The target is a thioredoxin from the Bacteroidota/Chlorobiota group.

Target sequence: MSTDIKTKSFSEVIKGETPVLVDFYADWCAPCRMMPPILKELKQRMGDDLNIIKIDTEKNPDVAIRYQVRGIPNLILFKNGQVLWQQAGVVPAAQLESVIRQKLSEHE

Starting nanobody, numbered sequentially rather than by an antibody scheme: QLQLVESGGGLVQAGGSMRLSCAASGSVANHIMGWHRQAPGKQRELVAAIYLKLTDYDDSVKGRFTISRDNTKNTVYLQMNSLKVEDTAVYYCARILTVPGRRDYWGQGTQVTVSS

A model of the two together, with the target as the first chain:
């Protein structure tokens, strides 16, 4: 995984000042397979303005339940431990960048 | 609503090639389009998908199969090369919805049989 931080708890990762986009997925989820290349493009577009991590819902059911992940892929934007935005489904990179930048400006 | 019609299946010898086509009654642009297959006694599995300019393939077909589309003809293709007996299955075209909980659109399928 490109952003595996198993030495830190999920709650520590989402508390940082740098925003974190979390992709909740599972291996059996066909549309989830489109997300890795989308997230790679998003990281190229946003650089250090955004951290991106992936959470396997089969391995982390408690986290998925806590954040009401009801369908996958599920995308959640965190900053300072707070959910700024959540959407189920596949979203193209340009649209993700636009909505993320808008949400970050609204919560400054 | 959207209709998907597969064609191009049939009998082919191992090592051969075949191209499947999927004609859609509506736009295939800006949607996830995919080819799935179901062999006897097995679950239906995703073989290839295309979304915008991104493609994804099952490991068992990488390097042998190529998904493509023609947005002006609303048609999706699966070029299958170096076919193996294990590729024998009914192949289905699908428009895979990006929002969970909504039904994908499926074609009726086309049989591909690879003989040794």
């Amino acid at each position: 995984m490109s952003t595996d931080i198993k030495t830190k708890s999920f709650s520590e990762v989402i508390k940082g000042e740098t925003p974190v986009l979390v992709d909740f997925y599972a291996d059996w989820c066909a549309p989830c397979r489109m997300m890795p290349p989308i997230l790679k493009e998003l990281k190229q577009r946003m650089g250090d303005d955004l951290n991106i991590i992936k959470i396997d819902t089969e391995k982390n059911p408690d986290v998925a339940i806590r954040y009401q992940v009801r369908g996958i892929p599920n995308l959640i934007l965190f900053k300072n431990g707070q959910v700024l935005w959540q959407q189920a489904g596949v979203v193209p990179a340009a649209q993700l960048e636009s909505v993320i930048r808008q949400k970050l400006s609204e919560h400054e | 609503q959207l209709q998907l019609v597969e064609s191009g299946g049939g009998l082919v010898q191992a090592g051969g090639s075949m191209r499947l086509s999927c004609a859609a009654s509506g736009s295939v642009a800006n949607h996830i389009m995919g080819w799935h297959r179901q062999a006897p006694g097995k679950q239906r599995e995703l073989v290839a998908a295309i979304y915008l300019k991104l493609t994804d393939y099952d490991d068992s077909v990488k390097g042998r199969f190529t998904i493509s589309r023609d947005n002006t003809k609303n048609t999706v293709y699966l070029q299958m090369n170096s076919l193996k007996v294990e590729d024998t299955a009914v192949y289905y075209c699908a428009r895979i919805l990006t929002v969970p909980g909504r039904r994908d659109y499926w074609g009726q399928g086309t049989q591909v049989t690879v003989s040794s």

All structures and binding effects here are computed, so treat them as plausible estimates, not measurements.

Q: The binder's Ile96, in the CDR3 loop, rests against the target's Pro31. What does valine in place of Ile96 do?

A: It is predicted to diminish binding, and no reliable pose emerges. Valine is one carbon shorter, and the starting interface may have little packing to spare.

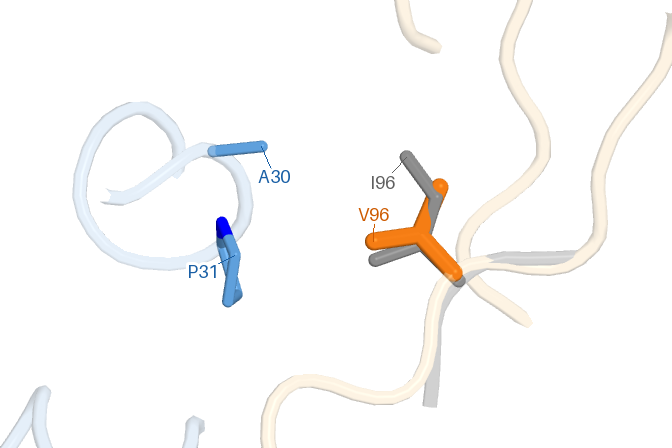
Valine (orange) in place of the binder's Ile96 (gray), with target residues Ala30 and Pro31 (blue). Each close-up shows one of several predicted models, with close polar atoms joined by dashes; only those that persist from model to model count as bonds in the text.

Q: In CDR2, Tyr51 covers the target's Met34, Ile38, Val90 and Pro92, while Tyr57 makes a backbone hydrogen bond to target Arg33. What about methionine in place of Tyr51 and aspartate in place of Tyr57?

A: The modelled interaction gets weaker, and the binder's placement is uncertain. Taking a ring off that hydrophobic patch is a plausible cause, though either mutation could be responsible.

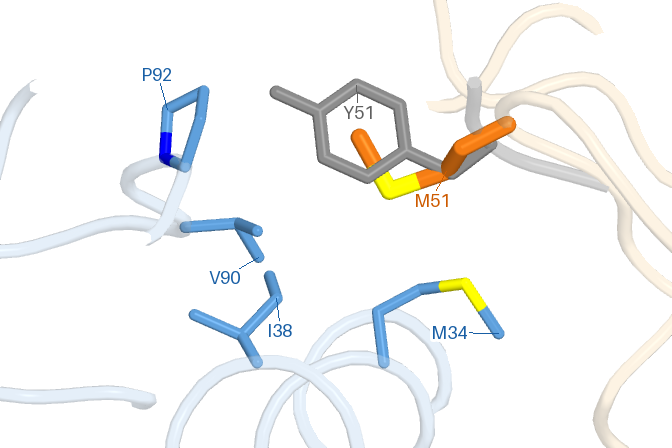
Methionine in place of Tyr51, with target Met34, Ile38, Val90 and Pro92.

Q: How does tryptophan in place of Tyr51 fare on the same patch?

A: Predicted binding diminishes, with no dependable pose. Being aromatic is apparently not enough, and the larger double ring may fit poorly.

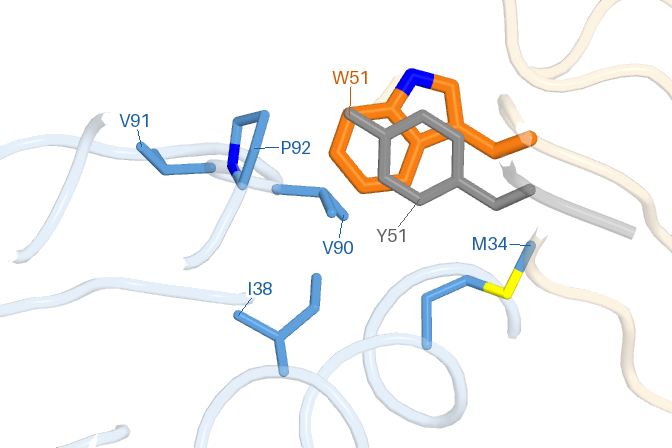
Tryptophan in place of Tyr51, with target Met34, Ile38, Val90 and Pro92.

Q: Leu54, in CDR2, lies against Pro37 and Ile38 on a target helix. What happens with tyrosine in place of Leu54?

A: The modelled interaction gets much stronger, making this candidate the running best. Tyr54 keeps both contacts and adds hydrogen bonds to the target's Glu41 and Ala93 backbone. Its ring probably serves the nonpolar surface while its hydroxyl reaches polar partners beyond. The binder's Lys53 also gains a salt bridge to Glu41, though it comes near the target's like-charged Arg45.

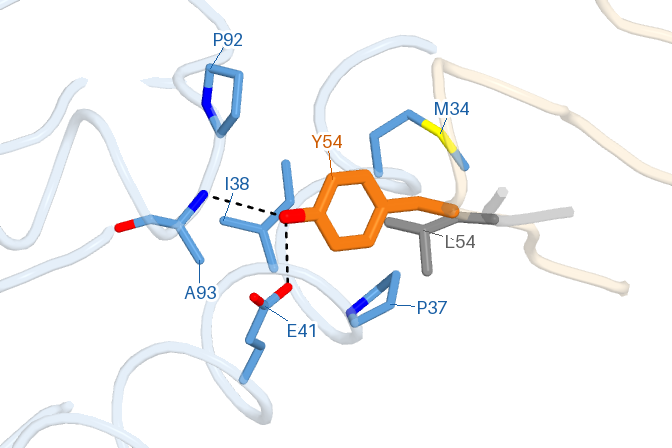
Tyrosine in place of Leu54, with target Pro37, Ile38, Glu41 and Ala93.

Q: The binder's Ala49 touches target Met34, and its Tyr54 now bonds to target Glu41 and Ala93. What about tryptophan in place of Ala49 and valine in place of Tyr54?

A: The pair is predicted to diminish binding sharply, leaving no trustworthy pose. Valine cannot make tyrosine's side-chain hydrogen bonds, and tryptophan may crowd a space that suits alanine.

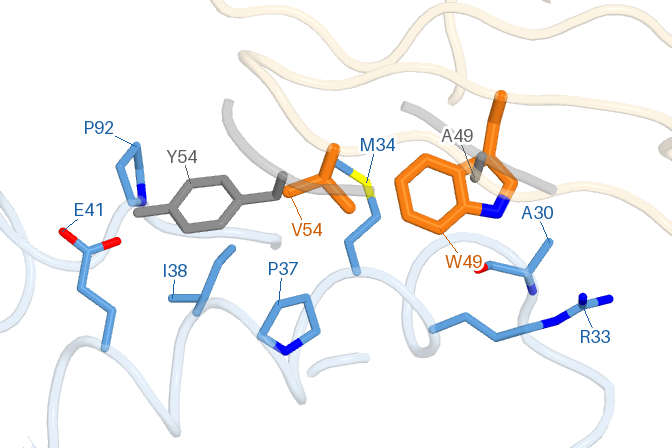
Tryptophan in place of Ala49 and valine in place of Tyr54, with target Met34, Pro37, Ile38 and Glu41.

Q: The binder's Asp58 only grazes target Arg33. What does tyrosine in place of Asp58 do?

A: Predicted binding is about the same, so Asp58 stays. Tyrosine also just brushes Arg33, suggesting that this position is peripheral.

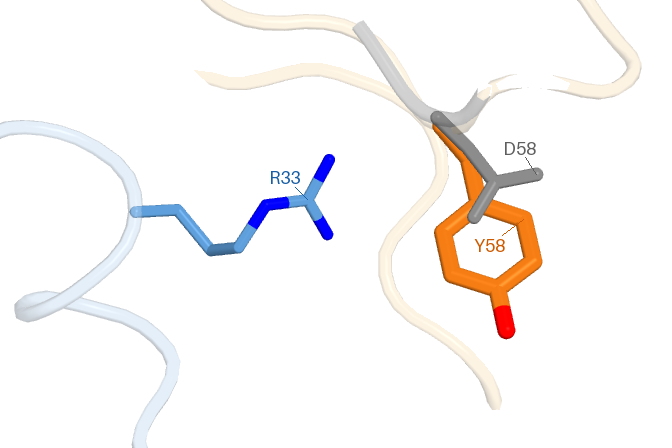
Tyrosine in place of Asp58, with target Arg33.

Q: The binder's Asp56 forms a salt bridge with target Arg33, while Tyr54 lies along the target helix. How does a candidate fare with valine in place of Tyr54 and tryptophan in place of Asp56?

A: Its modelled interaction gets far weaker, and it cannot be placed with confidence. Both mutations remove polar groups that bonded to the target, so either may contribute.

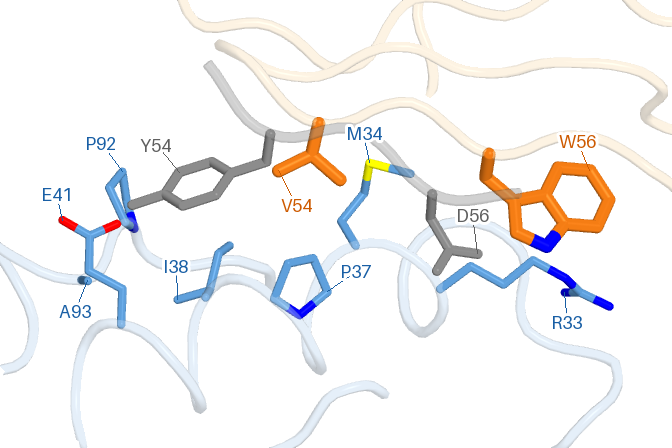
Valine in place of Tyr54 and tryptophan in place of Asp56, with target Arg33, Pro37, Ile38 and Glu41.

Q: In CDR3, Thr98 touches target Val90 and shares a backbone hydrogen bond with it. What about proline in place of Thr98, plus tyrosine in place of Asp56, the partner of target Arg33?

A: Together they are predicted to boost binding, and both enter the running best. Tyr56 lies against Arg33 without the salt bridge, and Pro98 against Val90 without the hydrogen bond. The binder's Val99 picks up target Ala88, while its Pro100 leaves target Gly71 and Ala88 and its Ile32 leaves target Pro31. Proline may stiffen the loop, and aromatic rings pair well with arginine, but neither mutation can take sole credit.

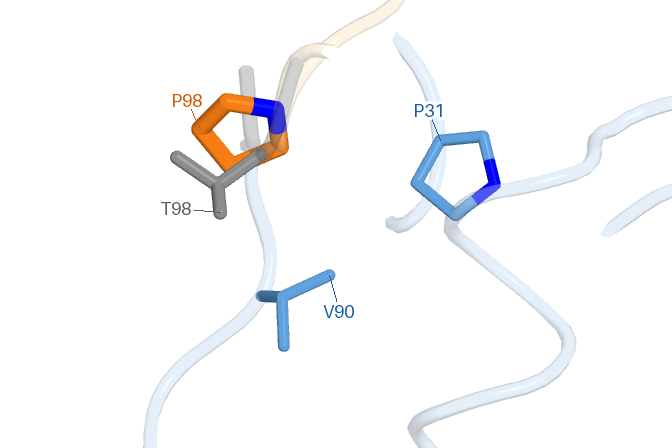
Proline in place of Thr98, with target Pro31 and Val90.

Q: The binder's Tyr54 now contacts target Pro37, Ile38, Glu41, Pro92 and Ala93, and its Tyr56 meets target Arg33. What follows from valine in place of Tyr54 and tryptophan in place of Tyr56?

A: Predicted binding diminishes greatly. Trp56 still meets Arg33, but Val54 reaches only the target's Met34 and Pro37, and the binder's Leu46 and Ile96 lose contacts too. The missing ring and hydrogen bonds at position 54 are the likeliest cause.

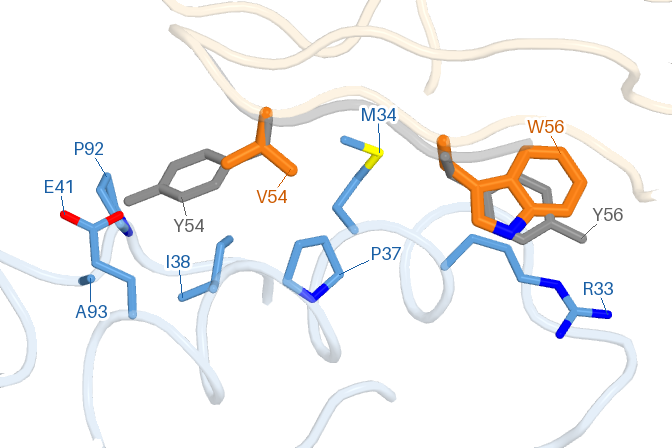
Valine in place of Tyr54 and tryptophan in place of Tyr56, with target Arg33, Met34, Pro37 and Glu41.

Q: The binder's Tyr51 spans the hydrophobic patch, and its Tyr56 leans on target Arg33. What about isoleucine in place of Tyr51 and methionine in place of Tyr56?

A: The modelled interaction gets much weaker. Met56 keeps the Arg33 contact and the binder's Asp58 gains a salt bridge there, but Ile51 touches only target Met34. Uncovering the rest of the patch probably matters most.

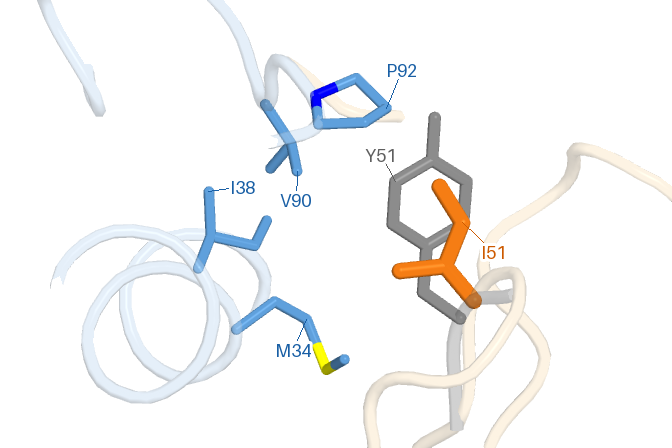
Isoleucine in place of Tyr51, with target Met34, Ile38, Val90 and Pro92.

Q: What does isoleucine in place of Tyr51 do at that patch on its own?

A: It is enough to diminish predicted binding steeply. Ile51 again keeps the target's Met34 but loses Ile38, Val90 and Pro92. Isoleucine is hydrophobic, yet seems to lack the necessary reach.

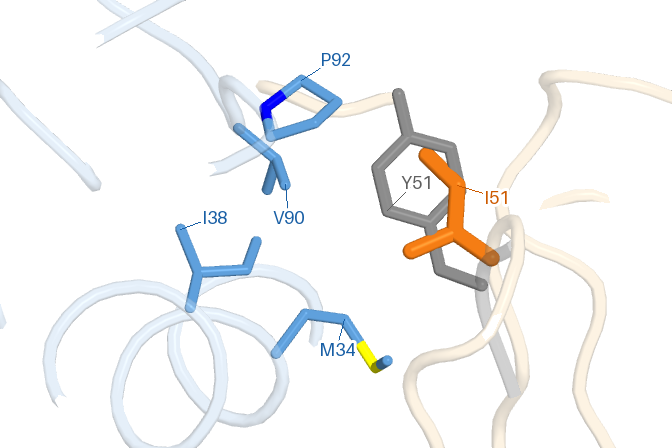
Isoleucine in place of Tyr51, beside target Met34, Ile38, Val90 and Pro92.

Q: The binder's Leu52 sits on target Pro92, and its Tyr54 hydrogen-bonds to target Glu41 and Ala93. What happens with phenylalanine in place of both Leu52 and Tyr54?

A: The modelled interaction becomes far weaker. Phe52 retains Pro92, and Phe54 stays on the helix but loses Pro92 and both hydrogen bonds. That points to tyrosine's hydroxyl, although Phe52 may share the blame.

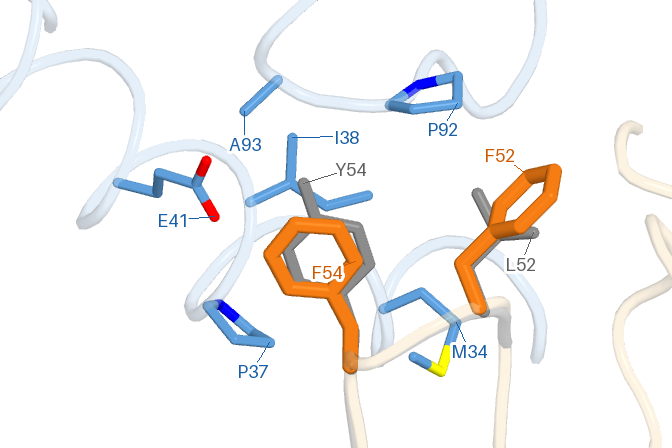
Phenylalanine in place of Leu52 and Tyr54, with target Ile38, Glu41, Pro92 and Ala93.

Q: The binder's Ile96 currently touches target Ala30 and Pro31. How does leucine in place of Ile96 compare?

A: Predicted binding holds roughly steady, and Ile96 is kept. Leu96 only skims Ala30, and the binder's Tyr54 loses its packing against target Glu41. Close contact at position 96 seems dispensable in this version of the binder.

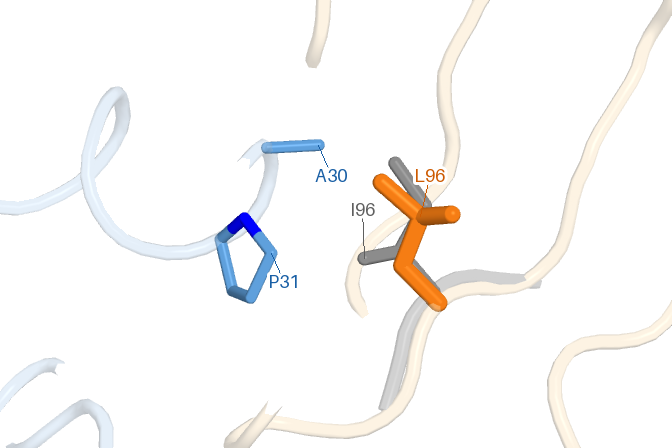
Leucine in place of Ile96, with target Ala30 and Pro31.

Q: What about tryptophan in place of Leu52, which touches target Pro92, and histidine in place of Tyr54, which bonds to target Glu41 and Ala93?

A: These mutations are predicted to diminish binding greatly. Trp52 hardly reaches Pro92. His54 keeps the helix contacts and the Glu41 bond but loses Pro92 and Ala93, perhaps because it is too short to bridge the site.

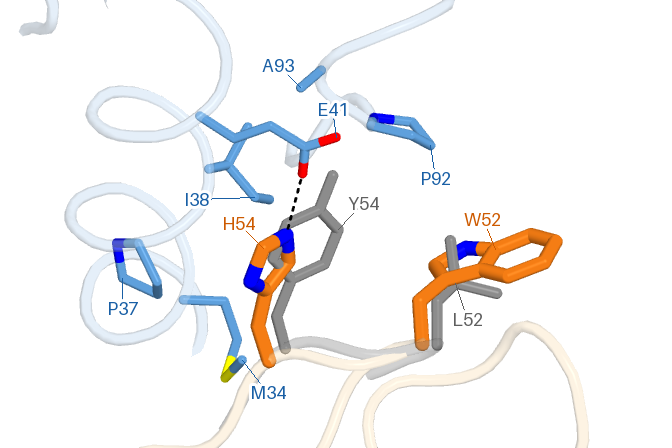
Tryptophan in place of Leu52 and histidine in place of Tyr54, with target Glu41, Pro92 and Ala93.

Q: The binder's Tyr56 meets target Arg33, and its Ile96 meets target Ala30 and Pro31. What do arginine in place of Tyr56 and tryptophan in place of Ile96 do?

A: They make the modelled interaction much weaker. Arg56 trades packing for a hydrogen bond to Arg33's backbone, and Trp96 keeps both partners while other CDR3 contacts shift. Charge repulsion or a displaced loop could be responsible, but the contacts do not settle it.

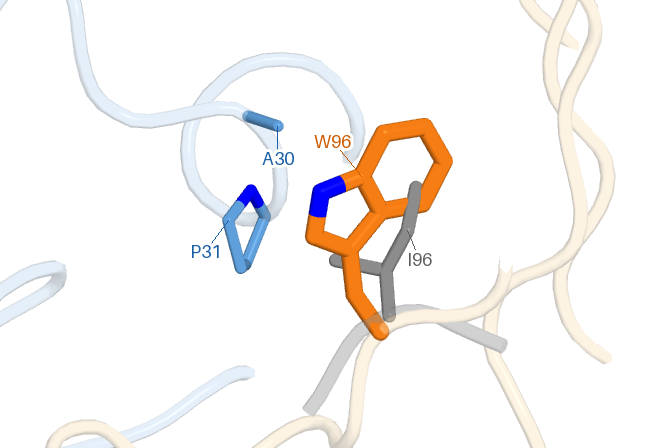
Tryptophan in place of Ile96, with target Ala30 and Pro31.

Q: Ile32, in CDR1, shares the target's Met34 and Val90 with the binder's Tyr51. What about tryptophan in place of Ile32 and threonine in place of Tyr51?

A: Predicted binding diminishes sharply. The binder adopts a different pose, in which neither new residue makes lasting contact with the target. Enlarging one side chain while shrinking the other probably spoils their joint fit.

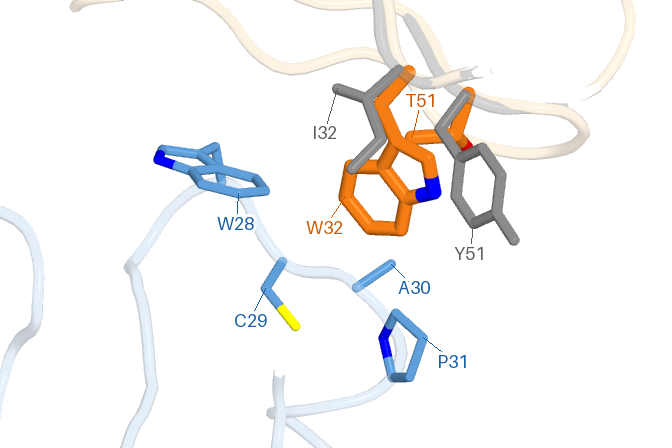
Tryptophan in place of Ile32 and threonine in place of Tyr51, with target Trp28, Cys29, Ala30 and Pro31.

Q: How does glutamine in place of Tyr56, which lies against target Arg33, fare alone?

A: The modelled interaction gets weaker. Gln56 still touches Arg33 and adds a hydrogen bond to its backbone, while the binder's Leu46 loses target Ala30. A broad ring may be worth more here than an extra hydrogen bond.

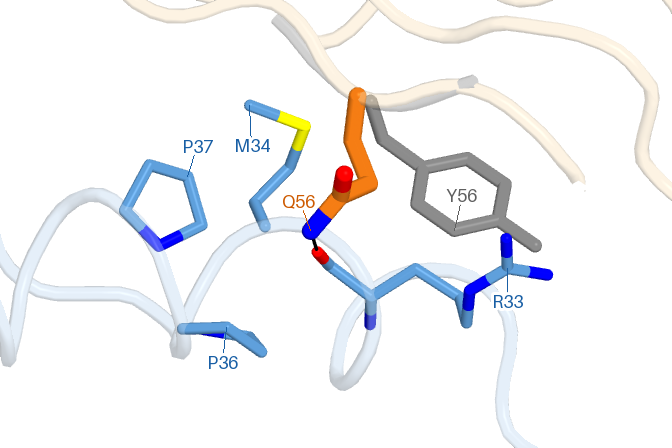
Glutamine in place of Tyr56, with target Arg33, Met34, Pro36 and Pro37.

Q: The binder's Thr55 brushes target Met34 and Pro37, and its Pro100 now rests on target Cys29 and Pro31. What happens with isoleucine in place of Thr55 and alanine in place of Pro100?

A: The pair is predicted to boost binding, and this candidate becomes the running best. Ile55 only grazes Met34. Ala100 keeps both contacts, adds target Trp28 and forms a backbone-to-backbone hydrogen bond with target Ile72. The binder's Lys53 also no longer sits near target Arg45, though its Tyr54 packs less against target Glu41. Alanine has the backbone NH that proline lacks, which could explain the gain, but neither mutation is tested alone.

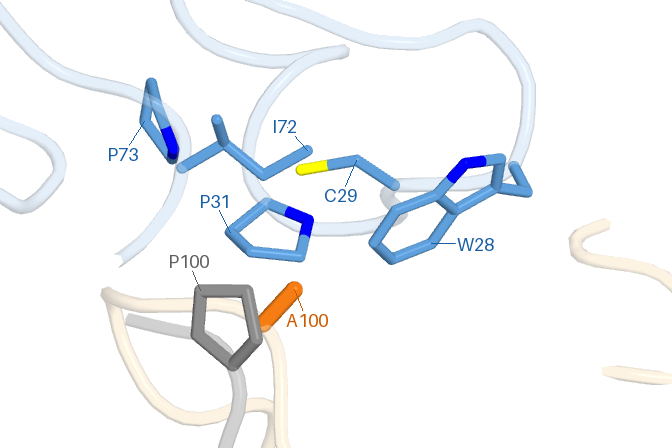
Alanine in place of Pro100, with target Trp28, Cys29, Pro31 and Ile72.

That candidate is the best overall. It carries Tyr54, Ile55, Tyr56, Pro98 and Ala100, and its confidently modelled interface is predicted to bind far better than the starting one.

Final sequence: QLQLVESGGGLVQAGGSMRLSCAASGSVANHIMGWHRQAPGKQRELVAAIYLKYIYYDDSVKGRFTISRDNTKNTVYLQMNSLKVEDTAVYYCARILPVAGRRDYWGQGTQVTVSS

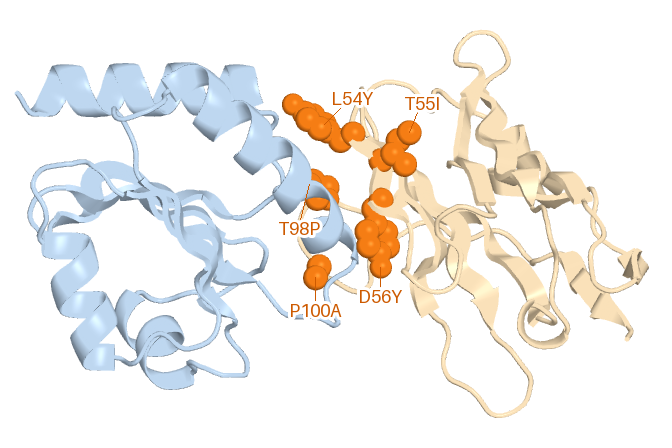
The final complex, with the target pale blue, the binder pale orange and side chains that differ from the start as orange spheres.

For this thioredoxin, the predictions favor three tyrosines in the binder's CDR2. Tyr51 spans the target's Met34, Ile38, Val90 and Pro92, flanked by the binder's Ile32 and Leu52. Tyr54 lays its ring on the target helix and bonds to target Glu41 and Ala93, while the binder's Lys53 pairs with Glu41. Tyr56 offers a flat face to target Arg33.

In CDR3, they favor isoleucine or leucine at position 96. Pro98 and Ala100, each introduced alongside another mutation, end up making backbone hydrogen bonds to the target's Val90 and Ile72.

The predictions argue against replacing Tyr51 with either an aliphatic side chain or a larger ring, and against glutamine at binder position 56 or valine at 96. Evidence from paired mutations also discourages extra bulk at binder positions 32, 49 and 52, and anything at 54 that gives up tyrosine's reach or hydroxyl.